Side-chain substitutions in a minibinder designed against Nannocystis phage baseplate assembly protein V

Target, phage baseplate assembly protein V: MHDDPTSRDMLELLRNRYFGKYRGLVAASTPDPTLRGRVQVQVPAVLGTATVWAMPCVPYAGKDVGLHMLPPAGAGVWVEFEAGDPSYPIWSGCYWAQGDIDPADAVPSVKFIRTDRVSLRIDDLKGELVIDTGASKITINALSIKLDSIEVKASAKTRNISVDPARVSINDGTQEIF

Starting binder, 65 residues: SDEQDKLLVEFAEEFAKELEASGSSMSEEERETNKRILRHLGVMGEDSDDPNFQKYYDQIEKLLQ

Computed backbone of the complex, before any changes:
Amino acid sequence: MHDDPTSRDMLELLRNRYFGKYRGLVAASTPDPTLRGRVQVQVPAVLGTATVWAMPCVPYAGKDVGLHMLPPAGAGVWVEFEAGDPSYPIWSGCYWAQGDIDPADAVPSVKFIRTDRVSLRIDDLKGELVIDTGASKITINALSIKLDSIEVKASAKTRNISVDPARVSINDGTQEIF
Amino acid sequence: SDEQDKLLVEFAEEFAKELEASGSSMSEEERETNKRILRHLGVMGEDSDDPNFQKYYDQIEKLLQ
């Protein structure tokens, strides 16, 4: 079957080339020392136990601009190799494991951006946007915009209006409502 | 492929060794991270016929309880 020397040479060249996407794992949250958004990954089916730095593939990047959202340790990532070369891995996306997404949020009508402490959530059935940091929340829907926090303050240079547990205040107490 | 299966089993074996070395010193955060890794590993190995993969998978699962 492979008596043709050209066919044998082609097969040998392909033996160590890895085309397409492979499942990887983020190995550590170590900051990239070259400050280029690289992530340490393991690609068990290709690289075994080795931990390597993978270059990012993000939808937007340039001088002082871009989408910077590095996956955390233990996250699933899609890994590709430049020209199939396993020495040049790229992390090009992420995937969830079963159970990573709350069932209430894993439906088509809900969209979210969520980090460890902050979330932005869209519910298209309710027509609602919620931005939540735990202690502070903004809720926008068809009827209202709600700002819920220990303090809500609107400022324009030296002028302000604020609400906190003690009072409603204009210009840091120039007028107050208790 | 058989080569991919061998490398996957090697990863699972090393993961199990690292967890045994941690013993009871693993933080709750580390334990949750390791559970996520195990779920991904399960998907990676669901077509594996190598009995050593399942052996190490089960060992890891027990260590993370």
């Amino acid at each position: 079957m492979h008596d043709d020397p050209t066919s044998r040479d082609m097969l040998e060249l392909l033996r160590n080339r890895y085309f397409g996407k492979y499942r990887g794992l983020v190995a550590a949250s170590t900051p990239d020392p070259t400050l280029r958004g690289r992530v340490q990954v393991q690609v068990p089916a290709v690289l075994g136990t080795a931990t390597v730095w993978a270059m990012p593939c993000v939808p937007y990047a340039g001088k002082d601009v871009g989408l910077h959202m590095l996956p955390p340790a233990g996250a699933g990532v899609w890994v590709e190799f430049e020209a199939g070369d396993p020495s040049y891995p790229i992390w090009s996306g992420c995937y969830w494991a079963q159970g990573d997404i709350d069932p209430a949020d894993a439906v088509p009508s809900v969209k979210f951006i969520r980090t460890d402490r902050v979330s932005l959530r869209i519910d298209d059935l309710k027509g609602e946007l919620v931005i939540d940091t735990g202690a502070s929340k903004i809720t926008i829907n068809a009827l209202s915009i709600k700002l819920d926090s220990i303090e809500v303050k609107a400022s324009a240079k030296t002028r302000n209006i604020s609400v906190d547990p003690a009072r409603v205040s204009i210009n840091d107490g120039t007028q107050e409502i208790f | 492929s058989d080569e991919q299966d061998k490398l996957l089993v090697e990863f699972a074996e090393e993961f199990a060794k690292e967890l045994e070395a941690s013993g009871s010193s693993m933080s709750e955060e580390e334990r949750e991270t390791n559970k996520r890794i195990l779920r991904h590993l399960g998907v990676m190995g669901e077509d594996s016929d190598d009995p050593n993969f399942q052996k190490y998978y089960d060992q890891i699962e027990k260590l993370l309880q």

The site combines strand residues of the target, including Arg23, Leu25 and Gly74 to Gly76, with loops bearing Pro44 to Thr49 and Tyr95 to Asp100. Binder helix 1 lies mainly against the first loop, while helix 2 covers the strands and reaches the second. All structures and binding effects described here come from computed models of the complex, not from measurement.

The first candidate combines E10K, F11Y, R36K and M44L. In the parent, meaning the best design so far, Phe11 rests on target Leu25, Gln42 and Pro44, and Met44 on Arg23 to Leu25 and Pro44; Glu10 and Arg36 only graze the target. With these substitutions, the binder is predicted to bind far less readily. No reliable pose emerges, perhaps because both side chains covering Leu25 and Pro44 change together.

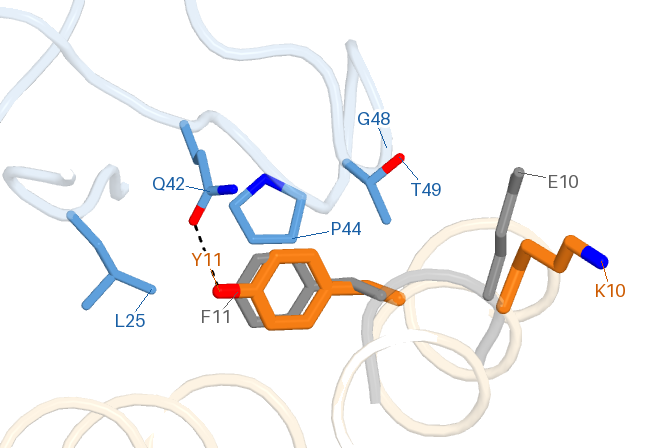
F11Y and E10K near target Leu25, Pro44 and Thr49, with old side chains gray, new ones orange and target residues blue. Only one of the repeated predictions is pictured each time, with dashes for its possible hydrogen bonds; the text goes by what most predictions agree on, which may be fewer bonds.

The next candidate carries F11Y, I37S, R39L and H40L. Binder Phe11, Ile37 and His40 all touch target Leu25, while Arg39 forms a salt bridge with Asp100. This variant is expected to lose much of its affinity. Its placement is uncertain, and lost nonpolar packing and charge pairing may both contribute.

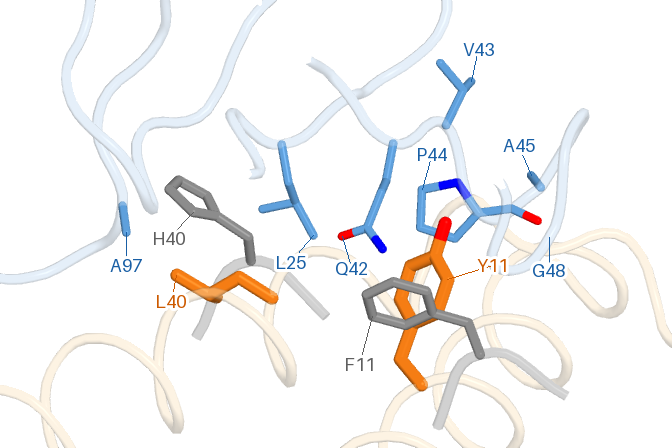
H40L and F11Y, overlaid on the parent's pose, near target Leu25, Pro44 and Ala97.

H40K alone replaces a helix 2 histidine that contacts target Leu25, Gly76, Tyr95 and Ala97 and hydrogen-bonds to the Gly76 backbone. In the prediction, H40K appears to impair binding. No dependable pose results, suggesting that lysine does not replace the ring's interactions in this parent.

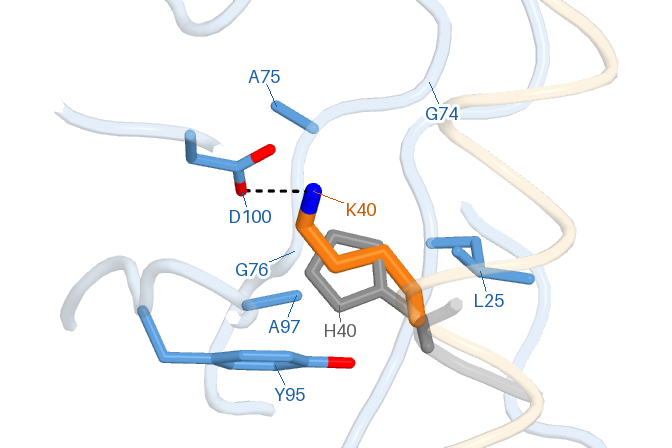
H40K near target Leu25, Gly76, Tyr95 and Asp100.

E14Q, H40I, V43R and Q65L alter the same histidine, along with Glu14 (against target Thr49), Val43 (against target Arg23) and the terminal Gln65, which has no stable contact. Engineered into the parent, they greatly loosen modelled binding. The pose is unresolved; plausibly, isoleucine forfeits the histidine's hydrogen bond and the new arginine repels Arg23.

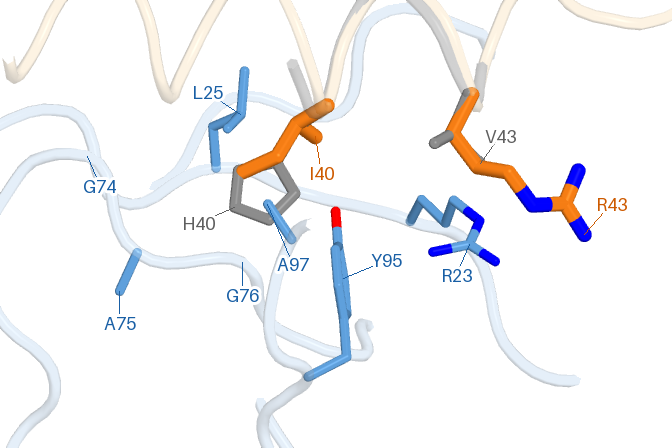
H40I and V43R near target Arg23, Gly76 and Tyr95.

T33I and I37K change helix 2, where Thr33 touches target Ala73 and Ile37 touches Leu25 and Gly74. The binder is now predicted to bind more readily, and this candidate becomes the parent. Ile33 keeps the Ala73 contact, Lys37 retains only Gly74, and binder Arg36 settles against Gly74 too. Isoleucine may suit the nonpolar alanine better, but the two substitutions' effects cannot be separated.

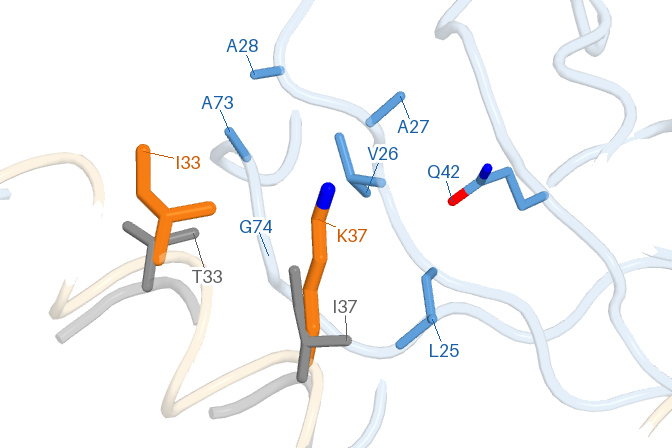
I37K and T33I near target Leu25, Ala27, Ala73 and Gly74.

Q4Y and L7I lie early in helix 1, where Gln4 meets target Ala45 and Leu7 meets Ala45, Val46 and Gly48. The variant is expected to lose affinity. It cannot be placed reliably, possibly because a bulky ring or a β-branched side chain fits this loop poorly.

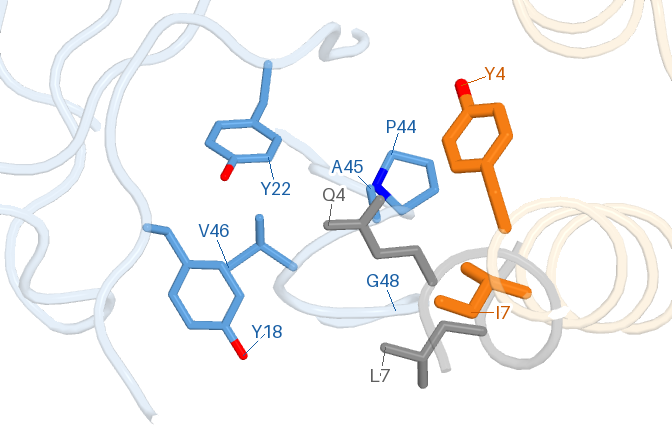
L7I and Q4Y near target Ala45, Val46 and Gly48.

K37P and V43E replace side chains resting on target Gly74 and Arg23, respectively. The pair appears to have little effect on computed binding and is not kept. Pro37 touches Leu25 and Gly74, while Glu43 forms a salt bridge with Arg23, touches Ala97 and hydrogen-bonds to the Gln98 backbone. Binder Ile33 loses Ala73, and that loss or helix strain from proline may offset the gains.

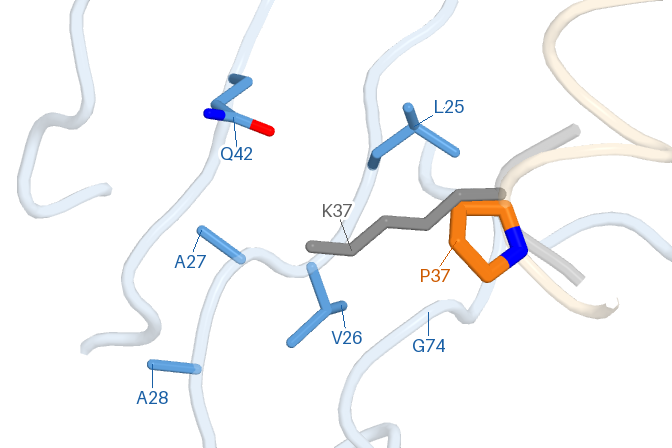
K37P near target Leu25, Ala27 and Gly74.

Another candidate combines L8F, F11V, R36Q and K37R. Binder Leu8 brushes target Pro44, Phe11 covers Leu25, Gln42, Pro44 and Thr49, and Arg36 and Lys37 meet Gly74. Built into the parent, these substitutions sharply loosen predicted binding. No credible pose remains. Valine's inability to fill the phenyl ring's space is one possible cause.

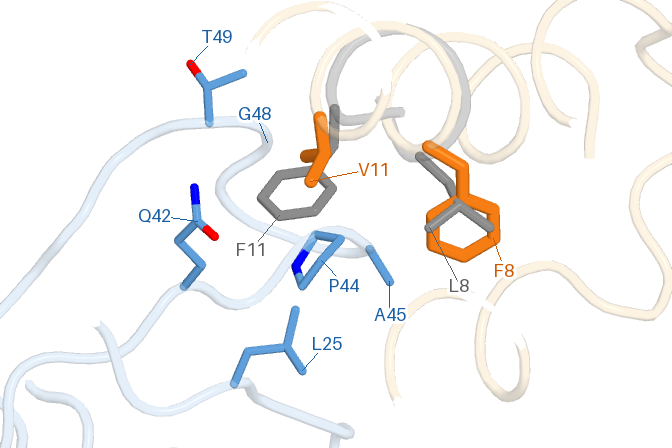
F11V and L8F near target Leu25, Gln42 and Pro44.

E14L and I33R replace the binder's contacts with target Thr49 and Ala73. So modified, the binder is predicted to bind less readily. Both new side chains keep those partners, although binder His40 loses a contact with target Trp96. The contacts do not clearly explain the decline.

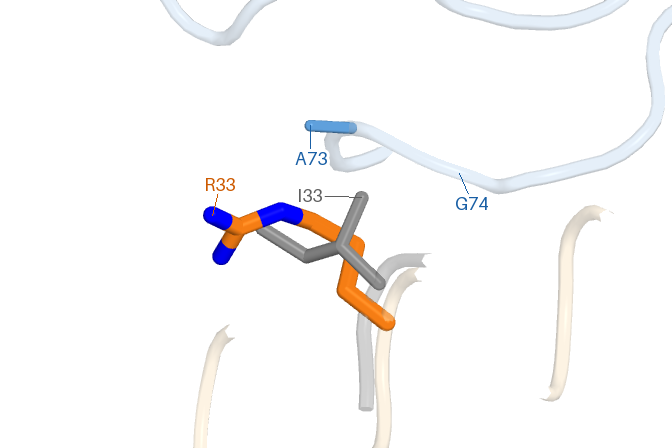
I33R near target Ala73 and Gly74.

R36K exchanges the basic side chain lying against target Gly74. The variant is expected to keep about the parent's affinity and is not adopted. Lys36 still touches Gly74; elsewhere, binder Lys37 gains Ala27 and His40 gains Ala75, while Leu7 loses Gly48. Either long, basic residue seems adequate here.

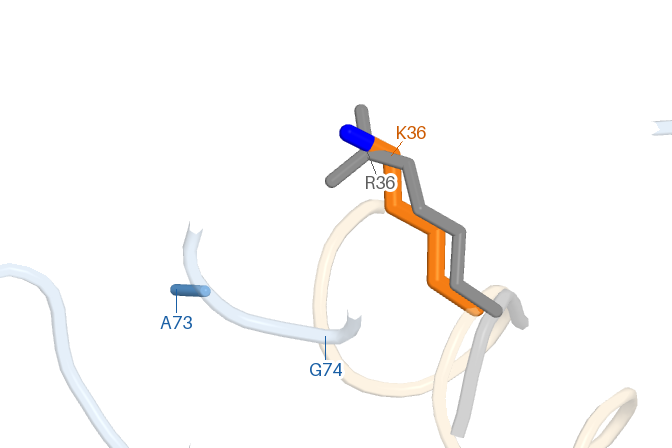
R36K near target Ala73 and Gly74.

F11L changes only the helix 1 residue spanning target Leu25, Gln42, Pro44 and Thr49. In the model, F11L appears to impair binding, leaving no trustworthy pose. Since leucine is also hydrophobic, the ring's size and flat shape probably matter, consistent with the earlier losses involving valine and, if its hydroxyl is unwelcome, tyrosine.

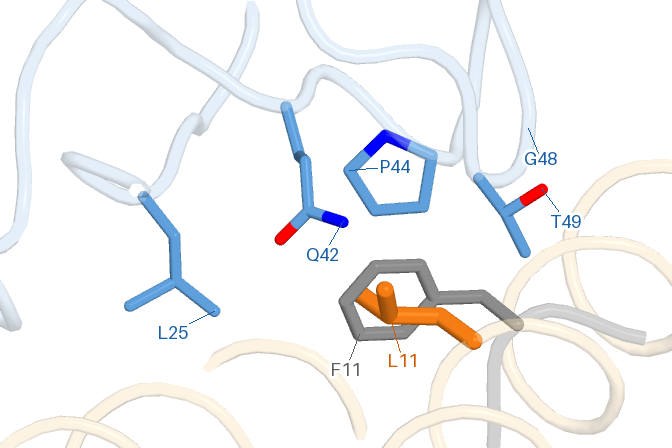
F11L near target Leu25, Gln42, Pro44 and Thr49.

R39Q replaces a helix 2 arginine that touches target Ala97 and pairs with Asp100. Introduced into the parent, it roughly preserves predicted binding and is not carried forward. Gln39 keeps Ala97 and hydrogen-bonds to the Gln98 backbone, while binder Lys37 bonds to the Ala27 backbone. These bonds may compensate for the missing salt bridge.

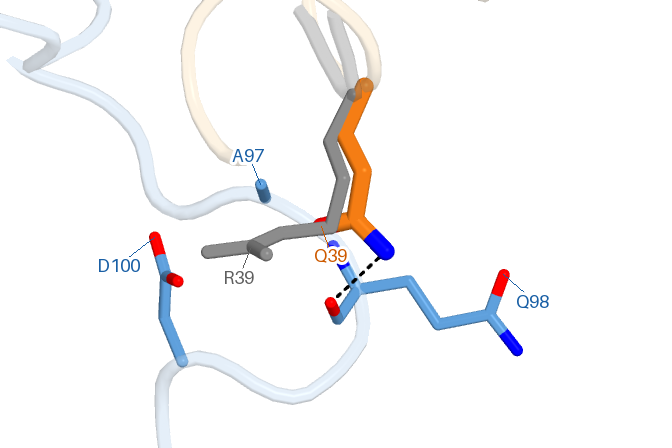
R39Q near target Ala97, Gln98 and Asp100.

H40K is next made in the current parent, where His40 touches target Leu25, Gly76 and Tyr95 to Ala97 and bonds to the Gly76 backbone. The binder is now predicted to bind far more readily and becomes the parent. Lys40 lies along Ala75, Gly76, Tyr95 and Ala97, hydrogen-bonds to the Gly74 backbone and forms a salt bridge with Asp100. Binder Lys37 also bonds to the Ala27 backbone, and Val43 gains Tyr95. Lysine seems to supply both nonpolar packing and a well-placed charge. Because it weakens predicted binding in the starting design, its benefit evidently depends on T33I, I37K or both.

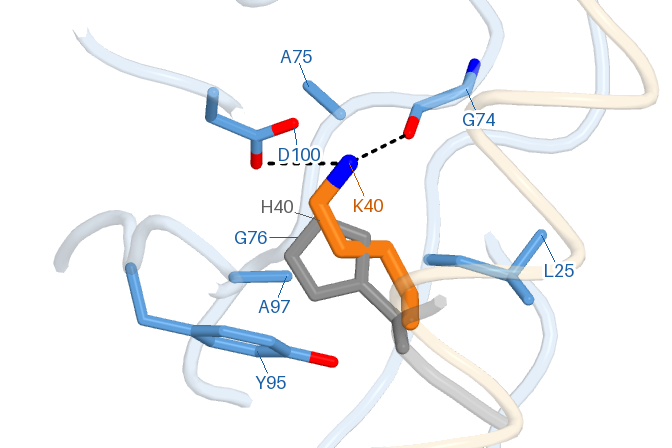
H40K near target Gly74, Ala75, Tyr95 and Asp100.

Q4E, L7K, E14Q and G23K all fall in helix 1. Gln4 touches target Ala45, Leu7 touches Ala45 and Val46, Glu14 touches Thr49, and Gly23 has no lasting contact. The variant is expected to gain affinity, and all four substitutions are kept. Those contacts persist, and Lys7 adds a hydrogen bond to the Val46 backbone; binder Lys40 gains Leu25, while Phe11 loses Thr49. The new bond may help, but no substitution is tested alone.

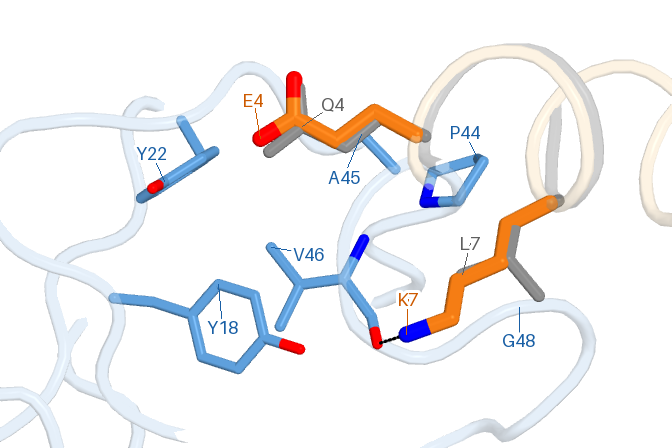
L7K and Q4E near target Ala45 and Val46.

F11M, K37E, R39E and M44I follow. Binder Phe11 and Met44 share target Leu25 and Pro44, Lys37 bonds to the Ala27 backbone, and Arg39 pairs with Asp100. Together, the substitutions appear to impair computed binding severely. With no reliable pose, the likely explanations are disrupted packing and repulsion between binder Glu39 and target Asp100.

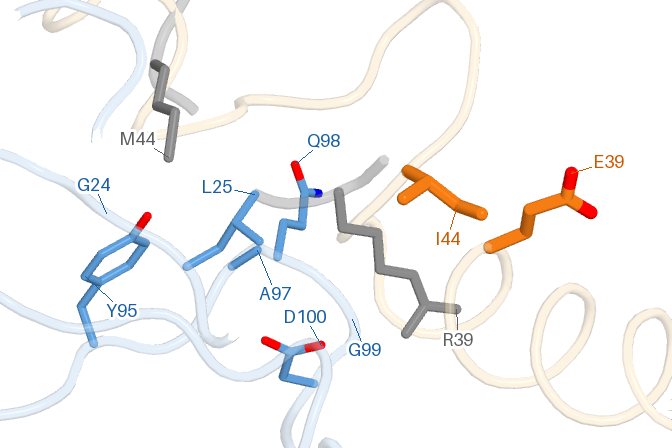
M44I and R39E, overlaid on the parent's pose, near target Leu25, Tyr95 and Asp100.

K6R and K62A replace lysines in helices 1 and 3 that make no persistent target contact. Engineered into the parent, they leave predicted binding about the same and are not retained. Neither new residue engages the target, which probably explains the result.

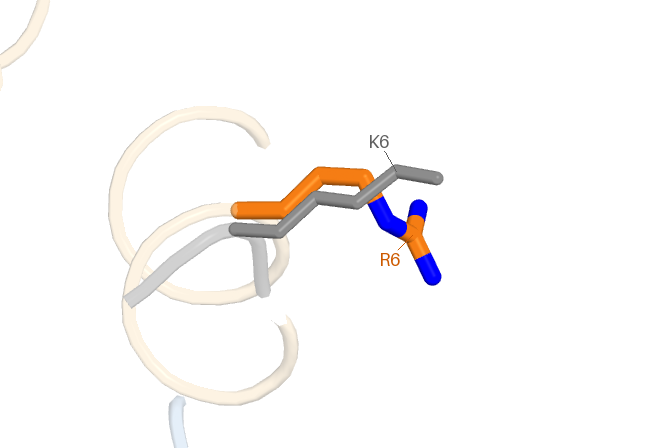
K6R, with no target residue close enough to be drawn.

The best design overall carries Q4E, L7K, E14Q, G23K, T33I, I37K and H40K. Its interface is modelled with confidence, and its predicted binding is far better than the starting design's.

Final binder: SDEEDKKLVEFAEQFAKELEASKSSMSEEEREINKRKLRKLGVMGEDSDDPNFQKYYDQIEKLLQ

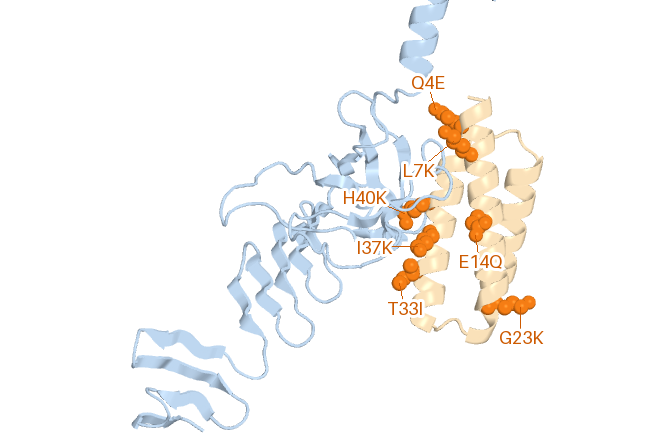
The final complex, with the target pale blue, the binder pale orange and side chains that differ from the start as orange spheres.

Against this target, the predictions favor a nonpolar center, with binder Phe11 and Met44 covering target Leu25 and Pro44. The evidence is most direct for Phe11, since Met44 changes only in combination. Around this center, they favor long, basic side chains that reach backbone groups: Lys7 to target Val46, Lys37 to Ala27, and especially Lys40 to Gly74, with a salt bridge to Asp100. Lys40 is favored in the company of Ile33 and Lys37. Binder position 36 accepts arginine or lysine, and position 39 arginine or glutamine, at least alongside His40. The predictions argue against shrinking Phe11 and, more tentatively because the changes come in groups, against branched aliphatic residues at positions 40 and 44 or like charges facing target Arg23 and Asp100.